How does a protein grip a surface that mixes negative charge with small, exposed nonpolar patches? This site on a DUF6907 domain-containing protein from Streptomyces is rich in aspartate and glutamate, with prolines and valines among them. Covering nonpolar groups is generally favorable, but taking water away from a carboxylate is costly unless a polar partner replaces it.

The binder here is a nanobody, with residues numbered sequentially along each chain. All structures and binding effects below are computed, and none is measured.

Target: MTETSLPRPECPQWCATDHEPEMPHAAEEGYLHVSAPYRVHLPSHPELDSDRQRDLTLDVVAMQRPGSAPEPARIELSLQGANSRTDESFAVIAGPLALDQALDQLRQAAAALETWRGLLESRPRGD

Starting nanobody: QVQLVESGGGLVQPGRSLRLSCAASGYAFSKFAMAWYRQAPGKQRELVASISSRGTTSYADSVKGRFTISRDNGKNTVYLQMNSLKPEDTAVYYCNVGGRNYWGQGTQVTVSS

This is the structural model for those sequences.
């Protein structure tokens, strides 16, 4: 009995997913390609933060539907941690226009943080 | 970065049951398929059970009807309920989340009278 052609993952170069767990399901569900994550570690405060520290995680994701090439990639931002009730993405960036807008907003957020630096000093300056 | 911790293994008599758990920290499971593998000494690793991100399950023929895989995405945990254990189920059991470098240390299951 000859094996019918099973769908195979067509991994983009950035894919870091081990697709073996998906293979039994791929004919009906396809494959999800996910990059190695970039994790943003923010400092924690020993008393103000909960004991549940969460990282902001960024990864690149592309769906490959059964019998098709991978769809266009998107970037997912998510919160992840030991006590996460969900692993939901809280932002999805699809396409270069959305990326430009997200970068612009993140640059503005960084600038706002710099503006507030003086408010965190141990004592106010009168000048 | 990601830590996977398998637990629940042990020494049991044939016909008994064990429940394995695999918990992750620092990484969310919901977008990935998850699987249990096993490796006996001198043998190649084999896929035992897998569960897709949508919850669809698949099993190796040698364990169908005896093992049940399940997942709890809220706890980032995958389980393997192993019933009617046989000596040939003796192995180190590993969980895998669909990242190439995300393997735990494994948990030993020994089925012996």
């Amino acid at each position: 009995m000859t094996e019918t052609s099973l769908p195979r993952p067509e991994c983009p170069q950035w894919c870091a997913t081990d697709h073996e767990p998906e293979m039994p399901h791929a004919a009906e569900e396809g494959y999800l390609h996910v990059s190695a994550p970039y994790r943003v570690h923010l400092p924690s405060h020993p008393e103000l933060d909960s004991d549940r520290q969460r990282d902001l995680t960024l990864d690149v994701v592309a769906m490959q539907r059964p019998g098709s090439a991978p769809e266009p990639a998107r970037i997912e931002l998510s919160l992840q941690g030991a006590n996460s009730r969900t692993d939901e993405s809280f932002a999805v960036i699809a396409g270069p226009l959305a990326l430009d807008q997200a970068l612009d907003q993140l640059r503005q957020a960084a600038a706002a943080l710099e503006t507030w630096r003086g408010l965190l000093e141990s004592r106010p300056r009168g000048d | 970065q990601v830590q996977l911790v398998e637990s629940g293994g042990g020494l049991v008599q044939p016909g008994r049951s064990l429940r394995l758990s695999c918990a992750a920290s620092g990484y969310a499971f919901s977008k990935f398929a998850m699987a249990w593998y096993r490796q006996a000494p001198g043998k190649q690793r084999e896929l035992v059970a897998s569960i897709s991100s949508r919850g669809t399950t698949s099993y190796a023929d040698s364990v169908k009807g005896r093992f049940t895989i399940s997942r709890d995405n809220g706890k980032n945990t995958v389980y393997l309920q192993m019933n009617s254990l046989k000596p040939e189920d003796t192995a180190v059991y590993y969980c895998n989340v669909g990242g190439r470098n995300y393997w735990g240390q494994g948990t030993q299951v020994t089925v012996s009278s």

In the starting model, the nanobody's CDR1 loop lies against target Pro21, Val34 and Gln80, CDR2 meets target His25 and Glu29, and CDR3 touches target Ala16 and Asp18. At each step a script makes substitutions in the parent, the best design so far, and the variant is compared with that parent.

## Step 1

A28V in CDR1, T56S in CDR2 and N96K in CDR3 together give higher predicted affinity. Val28 keeps its backbone hydrogen bond to target Gln80 and now packs against target Thr57, while neighboring Tyr27 gains a backbone bond to Gln80. Ser56 preserves the hydrogen bond to target Glu29. Lys96 rests against target Asp18, which asparagine only grazed, plausibly adding charge attraction. Credit cannot be divided, and this variant becomes the parent.

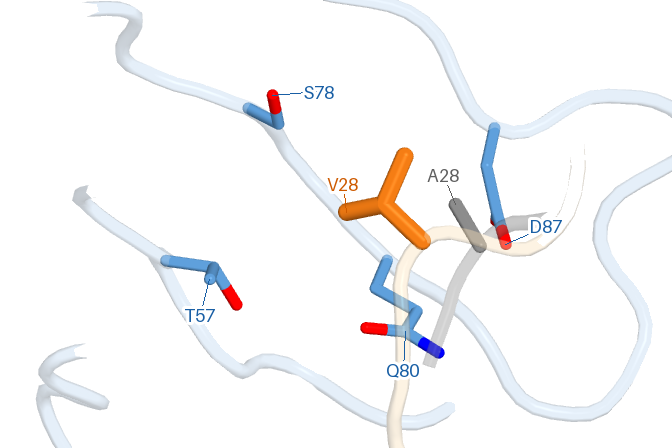
A28V near target Thr57, Ser78, Gln80 and Asp87, with the old side chain gray, the new one orange and target residues blue. Only one of the repeated predictions is pictured each time, with dashes for its possible hydrogen bonds; the discussion ignores those that don't recur across predictions.

## Step 2

With A33W in CDR1 and T57S in CDR2, predicted affinity is much lower. Tryptophan touches target Pro21 and Glu22 as alanine did, but the nanobody shifts, perhaps to fit the larger ring. Despite new contacts elsewhere, its Lys31 loses the salt bridge to target Asp59 and its Phe32 leaves target Val34. Binder position 57 stays peripheral.

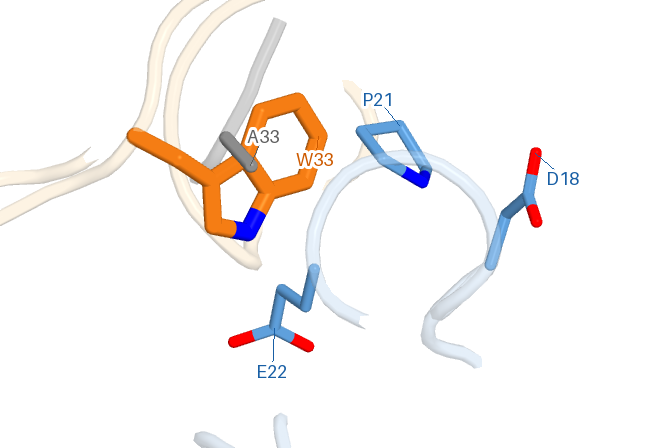
A33W beside target Asp18, Pro21 and Glu22.

## Step 3

Next come F29Y and F32N in CDR1 with S50R in CDR2, and predicted affinity falls sharply. No reliable binding pose emerges, so only the parent offers clues. There, Phe32 packs against target Thr17 and Val34, Ser50 sits against target Pro21 and bonds to His25, and Phe29 has no stable contact. Losing the ring or crowding the serine's place could each be costly.

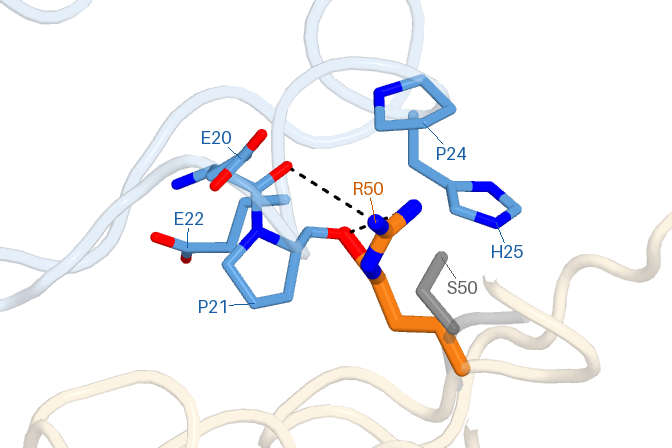
S50R with target Glu20, Pro21, Glu22, Pro24 and His25.

## Step 4

Pairing A35F in CDR1 with S52W in CDR2 also leaves predicted affinity far lower, with no dependable pose. The parent's Ala35 touches target Pro21, and its Ser52 packs against target His25 while bonding to Glu29. Large aromatics may not fit these close contacts, and tryptophan removes the hydroxyl.

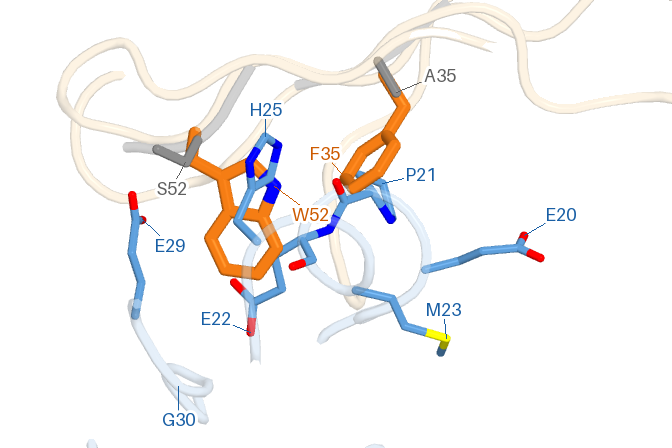
S52W and A35F, laid onto the parent's pose, near target Pro21, His25 and Glu29.

## Step 5

V28T and A33S in CDR1, plus K96N in CDR3, lower predicted affinity greatly. The variant cannot be placed with confidence. It puts hydroxyls where the parent packs against target Thr57, Pro21 and Glu22, and removes the positive charge beside target Asp18. Any of these could contribute.

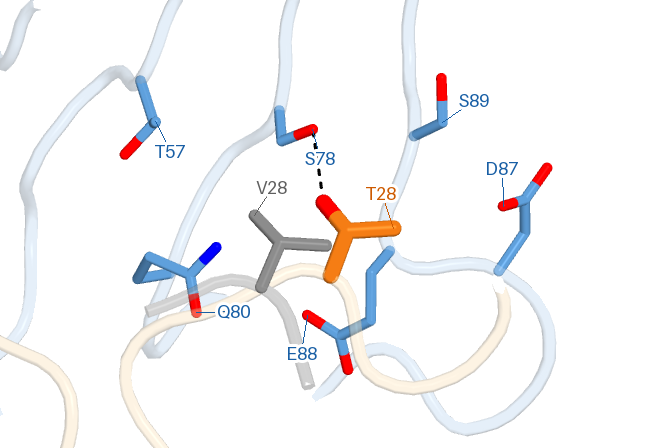
V28T near target Thr57, Gln80 and Asp87.

## Step 6

Predicted affinity is lower with Y27H in CDR1 and S52T in CDR2. His27 only brushes the target and lacks tyrosine's backbone bond to target Gln80. Thr52 keeps the hydrogen bond to target Glu29, but the binder's Ser58 loses contact with target Pro24. Preserving the hydroxyl is not enough in this combination.

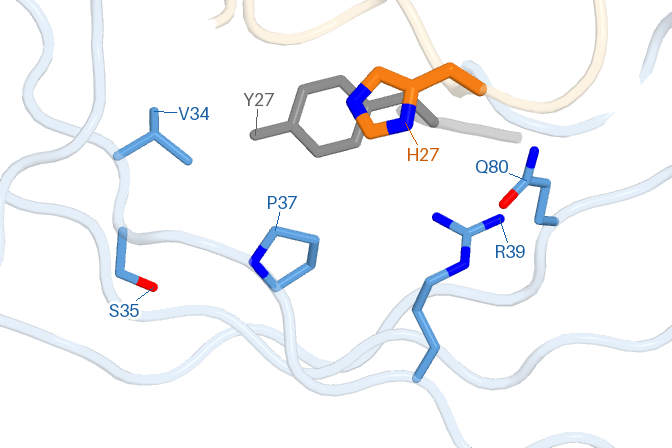
Y27H near target Pro37, Arg39 and Gln80.

## Step 7

G26N in CDR1, S56R in CDR2 and G99D in CDR3 yield lower predicted affinity. Arg56 forms a salt bridge with target Glu28 but gives up serine's hydrogen bond to target Glu29. Asn26 hardly engages, and Asp99 finds no stable partner, possibly because target Asp18 repels it. A new salt bridge does not guarantee a net gain.

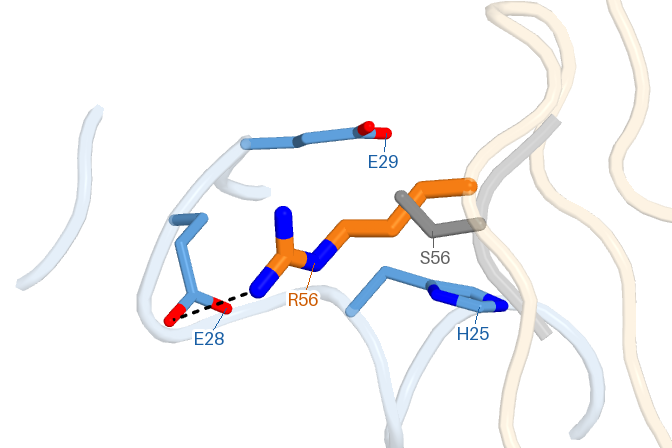
S56R beside target His25, Glu28 and Glu29.

## Step 8

Combining S30H and M34F in CDR1 with G98Y in CDR3 lowers predicted affinity. His30 keeps serine's bond to the backbone of target Asp87 and adds contacts with target Glu88 and Ser89. Tyr98 reaches target Met23 and Pro24, while Phe34 makes no lasting contact. The pose moves, however, pulling binder Phe32 off target Val34 and binder Ala33 off target Pro21, which may outweigh the gains.

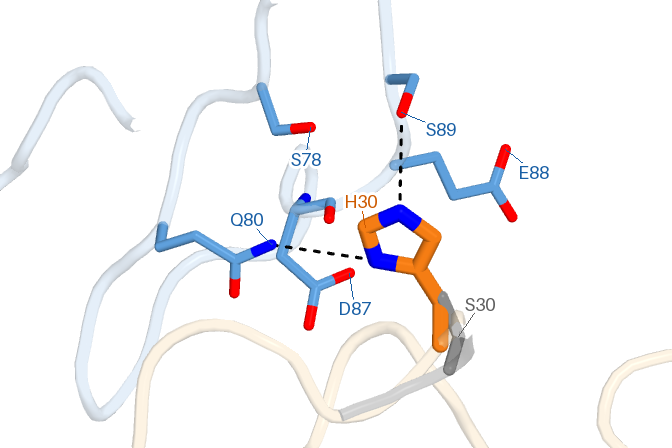
S30H near target Asp87, Glu88 and Ser89.

## Step 9

S52N, S56I and S58P, all in CDR2, make predicted affinity much lower. No trustworthy pose remains. In the parent, Ser52 and Ser56 bond to target Glu29 and Ser58 touches target Pro24. Isoleucine's side chain cannot hydrogen-bond, asparagine has a different reach and proline constrains the backbone, so the local fit may be disrupted.

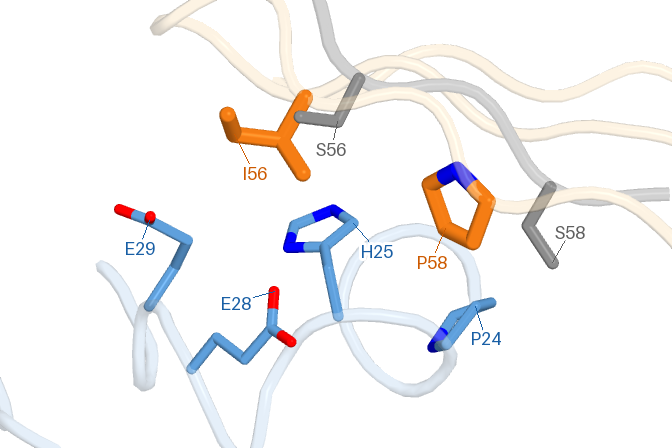
S58P and S56I near target Pro24, His25, Glu28 and Glu29.

## Step 10

When G26F in CDR1 joins S50G and R54K in CDR2, predicted affinity drops. Phe26 gains packing against target Arg39, and Lys54 lies against target Glu29 as arginine did. Gly50, though, loses the bond to target His25 and the contact with Pro21, and binder Ala35 and Ser58 also disengage. Alongside step 3, this suggests position 50 suits a small polar side chain.

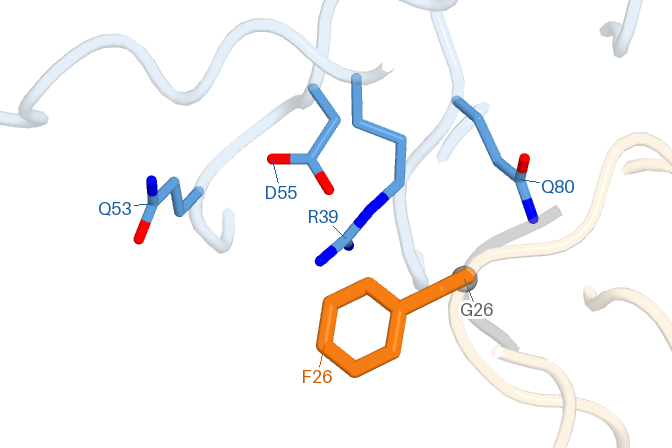
G26F near target Arg39, Gln53, Asp55 and Gln80.

## Step 11

S30I and M34L in CDR1, with T57R in CDR2, leave predicted affinity about the same. Ile30 trades a hydrogen bond to the backbone of target Asp87 for packing against Asp87 and Phe90. Leu34 and Arg57 remain marginal, and the binder's Ser56 loses its bond to target Glu29. These positions may be tolerant, or the effects may cancel. The parent is kept.

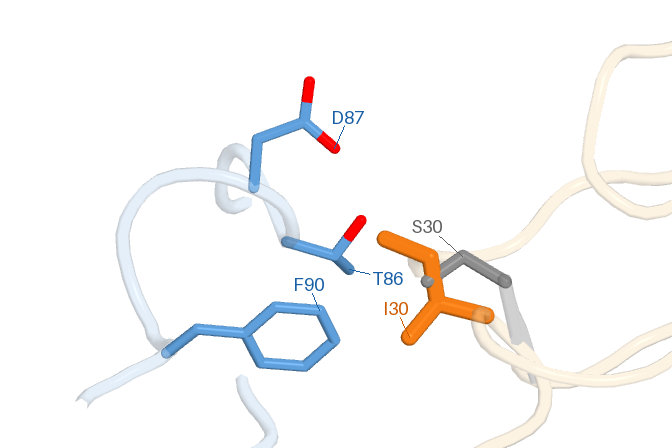
S30I beside target Thr86, Asp87 and Phe90.

## Step 12

The variant with V28T and F32L in CDR1 and R54S in CDR2 has lower predicted affinity. Thr28 leaves target Thr57 and Gln80 for Asp87, and the binder's Tyr27 also loses its Gln80 bond. Leu32 skims target Thr17 and misses Val34, suggesting it cannot match the ring's reach. Ser54 gains a hydrogen bond to target Glu29, without rescuing the set.

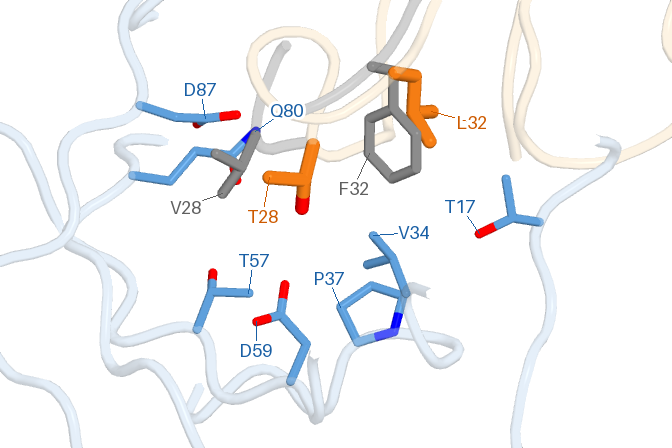
V28T and F32L near target Thr17, Val34, Thr57, Gln80 and Asp87.

## Step 13

A35G in CDR1, S56D in CDR2 and G99R in CDR3 send predicted affinity lower. Asp56 replaces a hydrogen bond with a negative charge close to target Glu28 and Glu29, a likely source of repulsion. Gly35 loses most of its contact with target Pro21. Arg99 does reach target Pro37, while the binder's bonds to target Gln80 (from Val28) and Glu20 (from Tyr37) disappear.

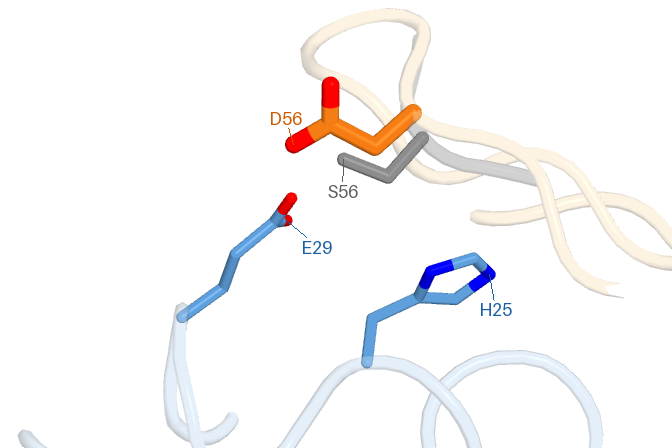
S56D beside target His25 and Glu29.

## Step 14

Predicted affinity is far lower for F32W in CDR1 with R54V in CDR2. The model offers no convincing pose. Tryptophan may be too bulky where the parent's Phe32 meets target Thr17 and Val34, and valine removes a long, positive side chain from beside target Glu29.

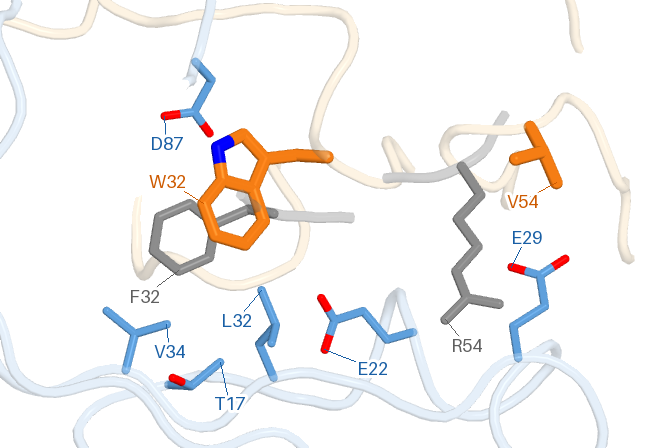
F32W and R54V near target Thr17, Glu29, Leu32 and Val34.

## Step 15

V28T and K31N in CDR1, together with S56T in CDR2, bring much lower predicted affinity. Short, neutral Asn31 cannot make lysine's salt bridges to target Asp59 and Glu76, probably a major loss. Thr28 again leaves target Thr57 and Gln80. Thr56 contacts target His25 instead of Glu29, although threonine bonded to Glu29 in the starting design, so the switch may reflect the other changes.

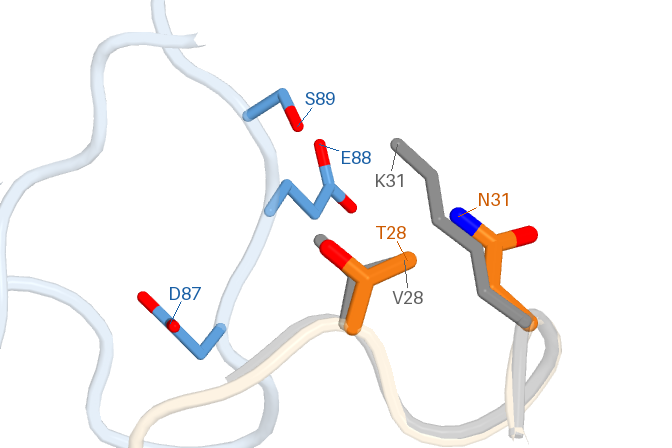
V28T and K31N near target Asp87, Glu88 and Ser89, with the parent laid onto the new pose.

## Step 16

With S30Y and F32M in CDR1 and G98N in CDR3, predicted affinity falls steeply. Tyr30 bonds to target Ser78 and the backbone of Ser89, and Asn98 bonds to target Glu22. Yet Met32 makes no stable contact, and binder Ser58 leaves target Pro24. The added polar bonds apparently cannot compensate, perhaps because the groups involved were already satisfied by water.

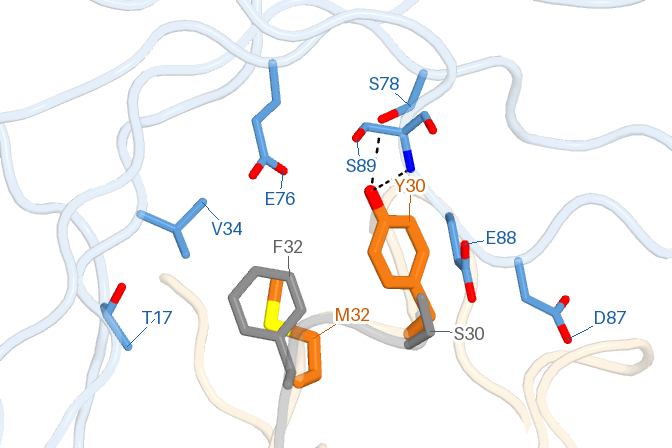
S30Y and F32M near target Thr17, Val34, Ser78 and Ser89.

## Step 17

G26S in CDR1 and S50Y in CDR2 give far lower predicted affinity, and the pose is unresolved. The parent's Gly26 only grazes the target, whereas its Ser50 sits closely against target Pro21 and His25. Tyrosine retains a hydroxyl but carries it much farther out, so crowding is a reasonable suspect.

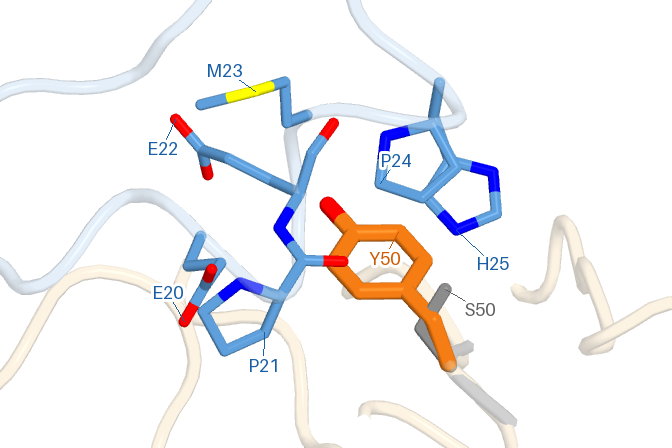
S50Y, laid onto the parent's pose, near target Pro21, Pro24 and His25.

## Step 18

S58T in CDR2 with G98I and G99N in CDR3 makes predicted affinity much lower, again without a credible pose. The parent's Ser58 touches target Pro24, and both glycines lie lightly against target Asp18. Branched isoleucine might obstruct that approach or restrict the loop, but the contacts do not settle the cause.

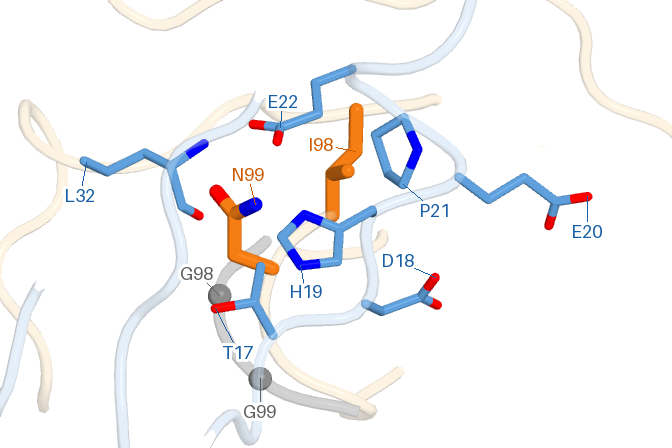
G99N and G98I, laid onto the parent's pose, near target Thr17, Asp18 and Glu20.

## Step 19

V97I and G99Y, both in CDR3, give higher predicted affinity. Tyr99 packs against target Ala16, Ala36 and Pro37, a nonpolar patch that glycine left largely unused and that suits a broad ring. Binder Lys31 gains packing on target Val34, although the backbone bonds to target Gln80 and binder Tyr37's bond to target Glu20 are lost. Ile97, like valine, has no stable target contact, so tyrosine is the likelier contributor, but neither is tested alone. Both are carried forward.

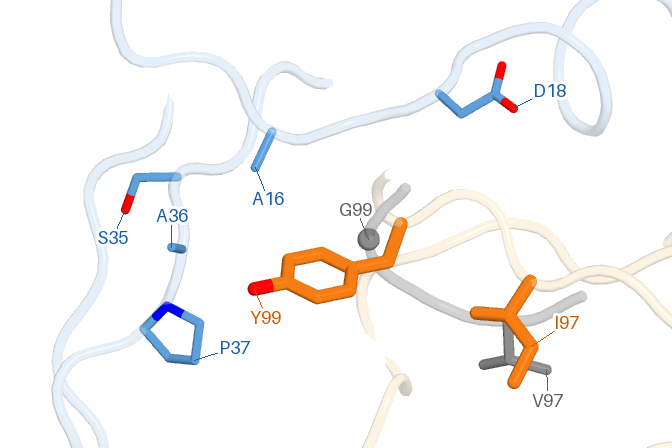
G99Y and V97I near target Ala16, Asp18, Ala36 and Pro37.

## The resulting design

The best design overall carries A28V, T56S, N96K, V97I and G99Y. Its predicted affinity is much higher than that of the starting nanobody, and its modelled interface is moderately confident.

Final nanobody: QVQLVESGGGLVQPGRSLRLSCAASGYVFSKFAMAWYRQAPGKQRELVASISSRGSTSYADSVKGRFTISRDNGKNTVYLQMNSLKPEDTAVYYCKIGYRNYWGQGTQVTVSS

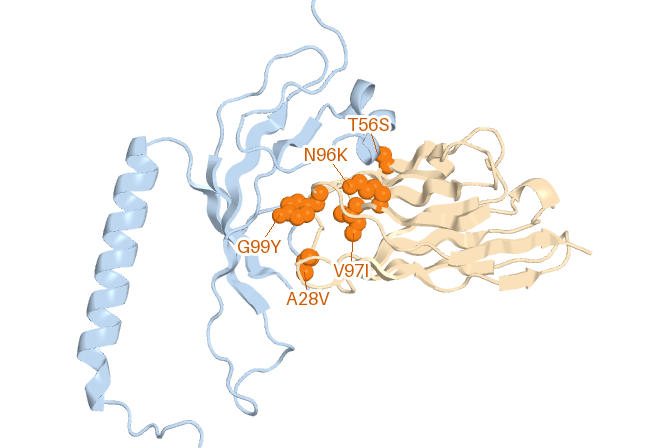
The whole final complex, with the target pale blue, the binder pale orange and side chains that differ from the start as orange spheres.

## What this target wants

Because substitutions come in groups, preferences at single positions are inferences. The predictions favor positive charge facing the target's acids: binder Lys31 pairs with Asp59 and Glu76, and binder Lys96 with Asp18. They also favor nonpolar packing from binder Val28 near target Gln80, Phe32 on target Thr17 and Val34, and Tyr99 on target Ala16, Ala36 and Pro37.

Around target Pro21, His25 and Glu29, small side chains fare best. That means alanine at binder positions 33 and 35, and serine at 50, 52 and 56 to supply hydrogen bonds, with Arg54 alongside Glu29. Binder Gly98, whose backbone bonds to target Asp18, is best left in place.

The predictions argue against bulk at those small positions, trimming Ala35 or Ser50 to glycine, placing acids beside the target's carboxylates, and putting threonine at binder position 28. Every variant that replaces binder Phe32 also fares worse. Extra contacts appear most useful when they leave the existing packing and charge pairs intact.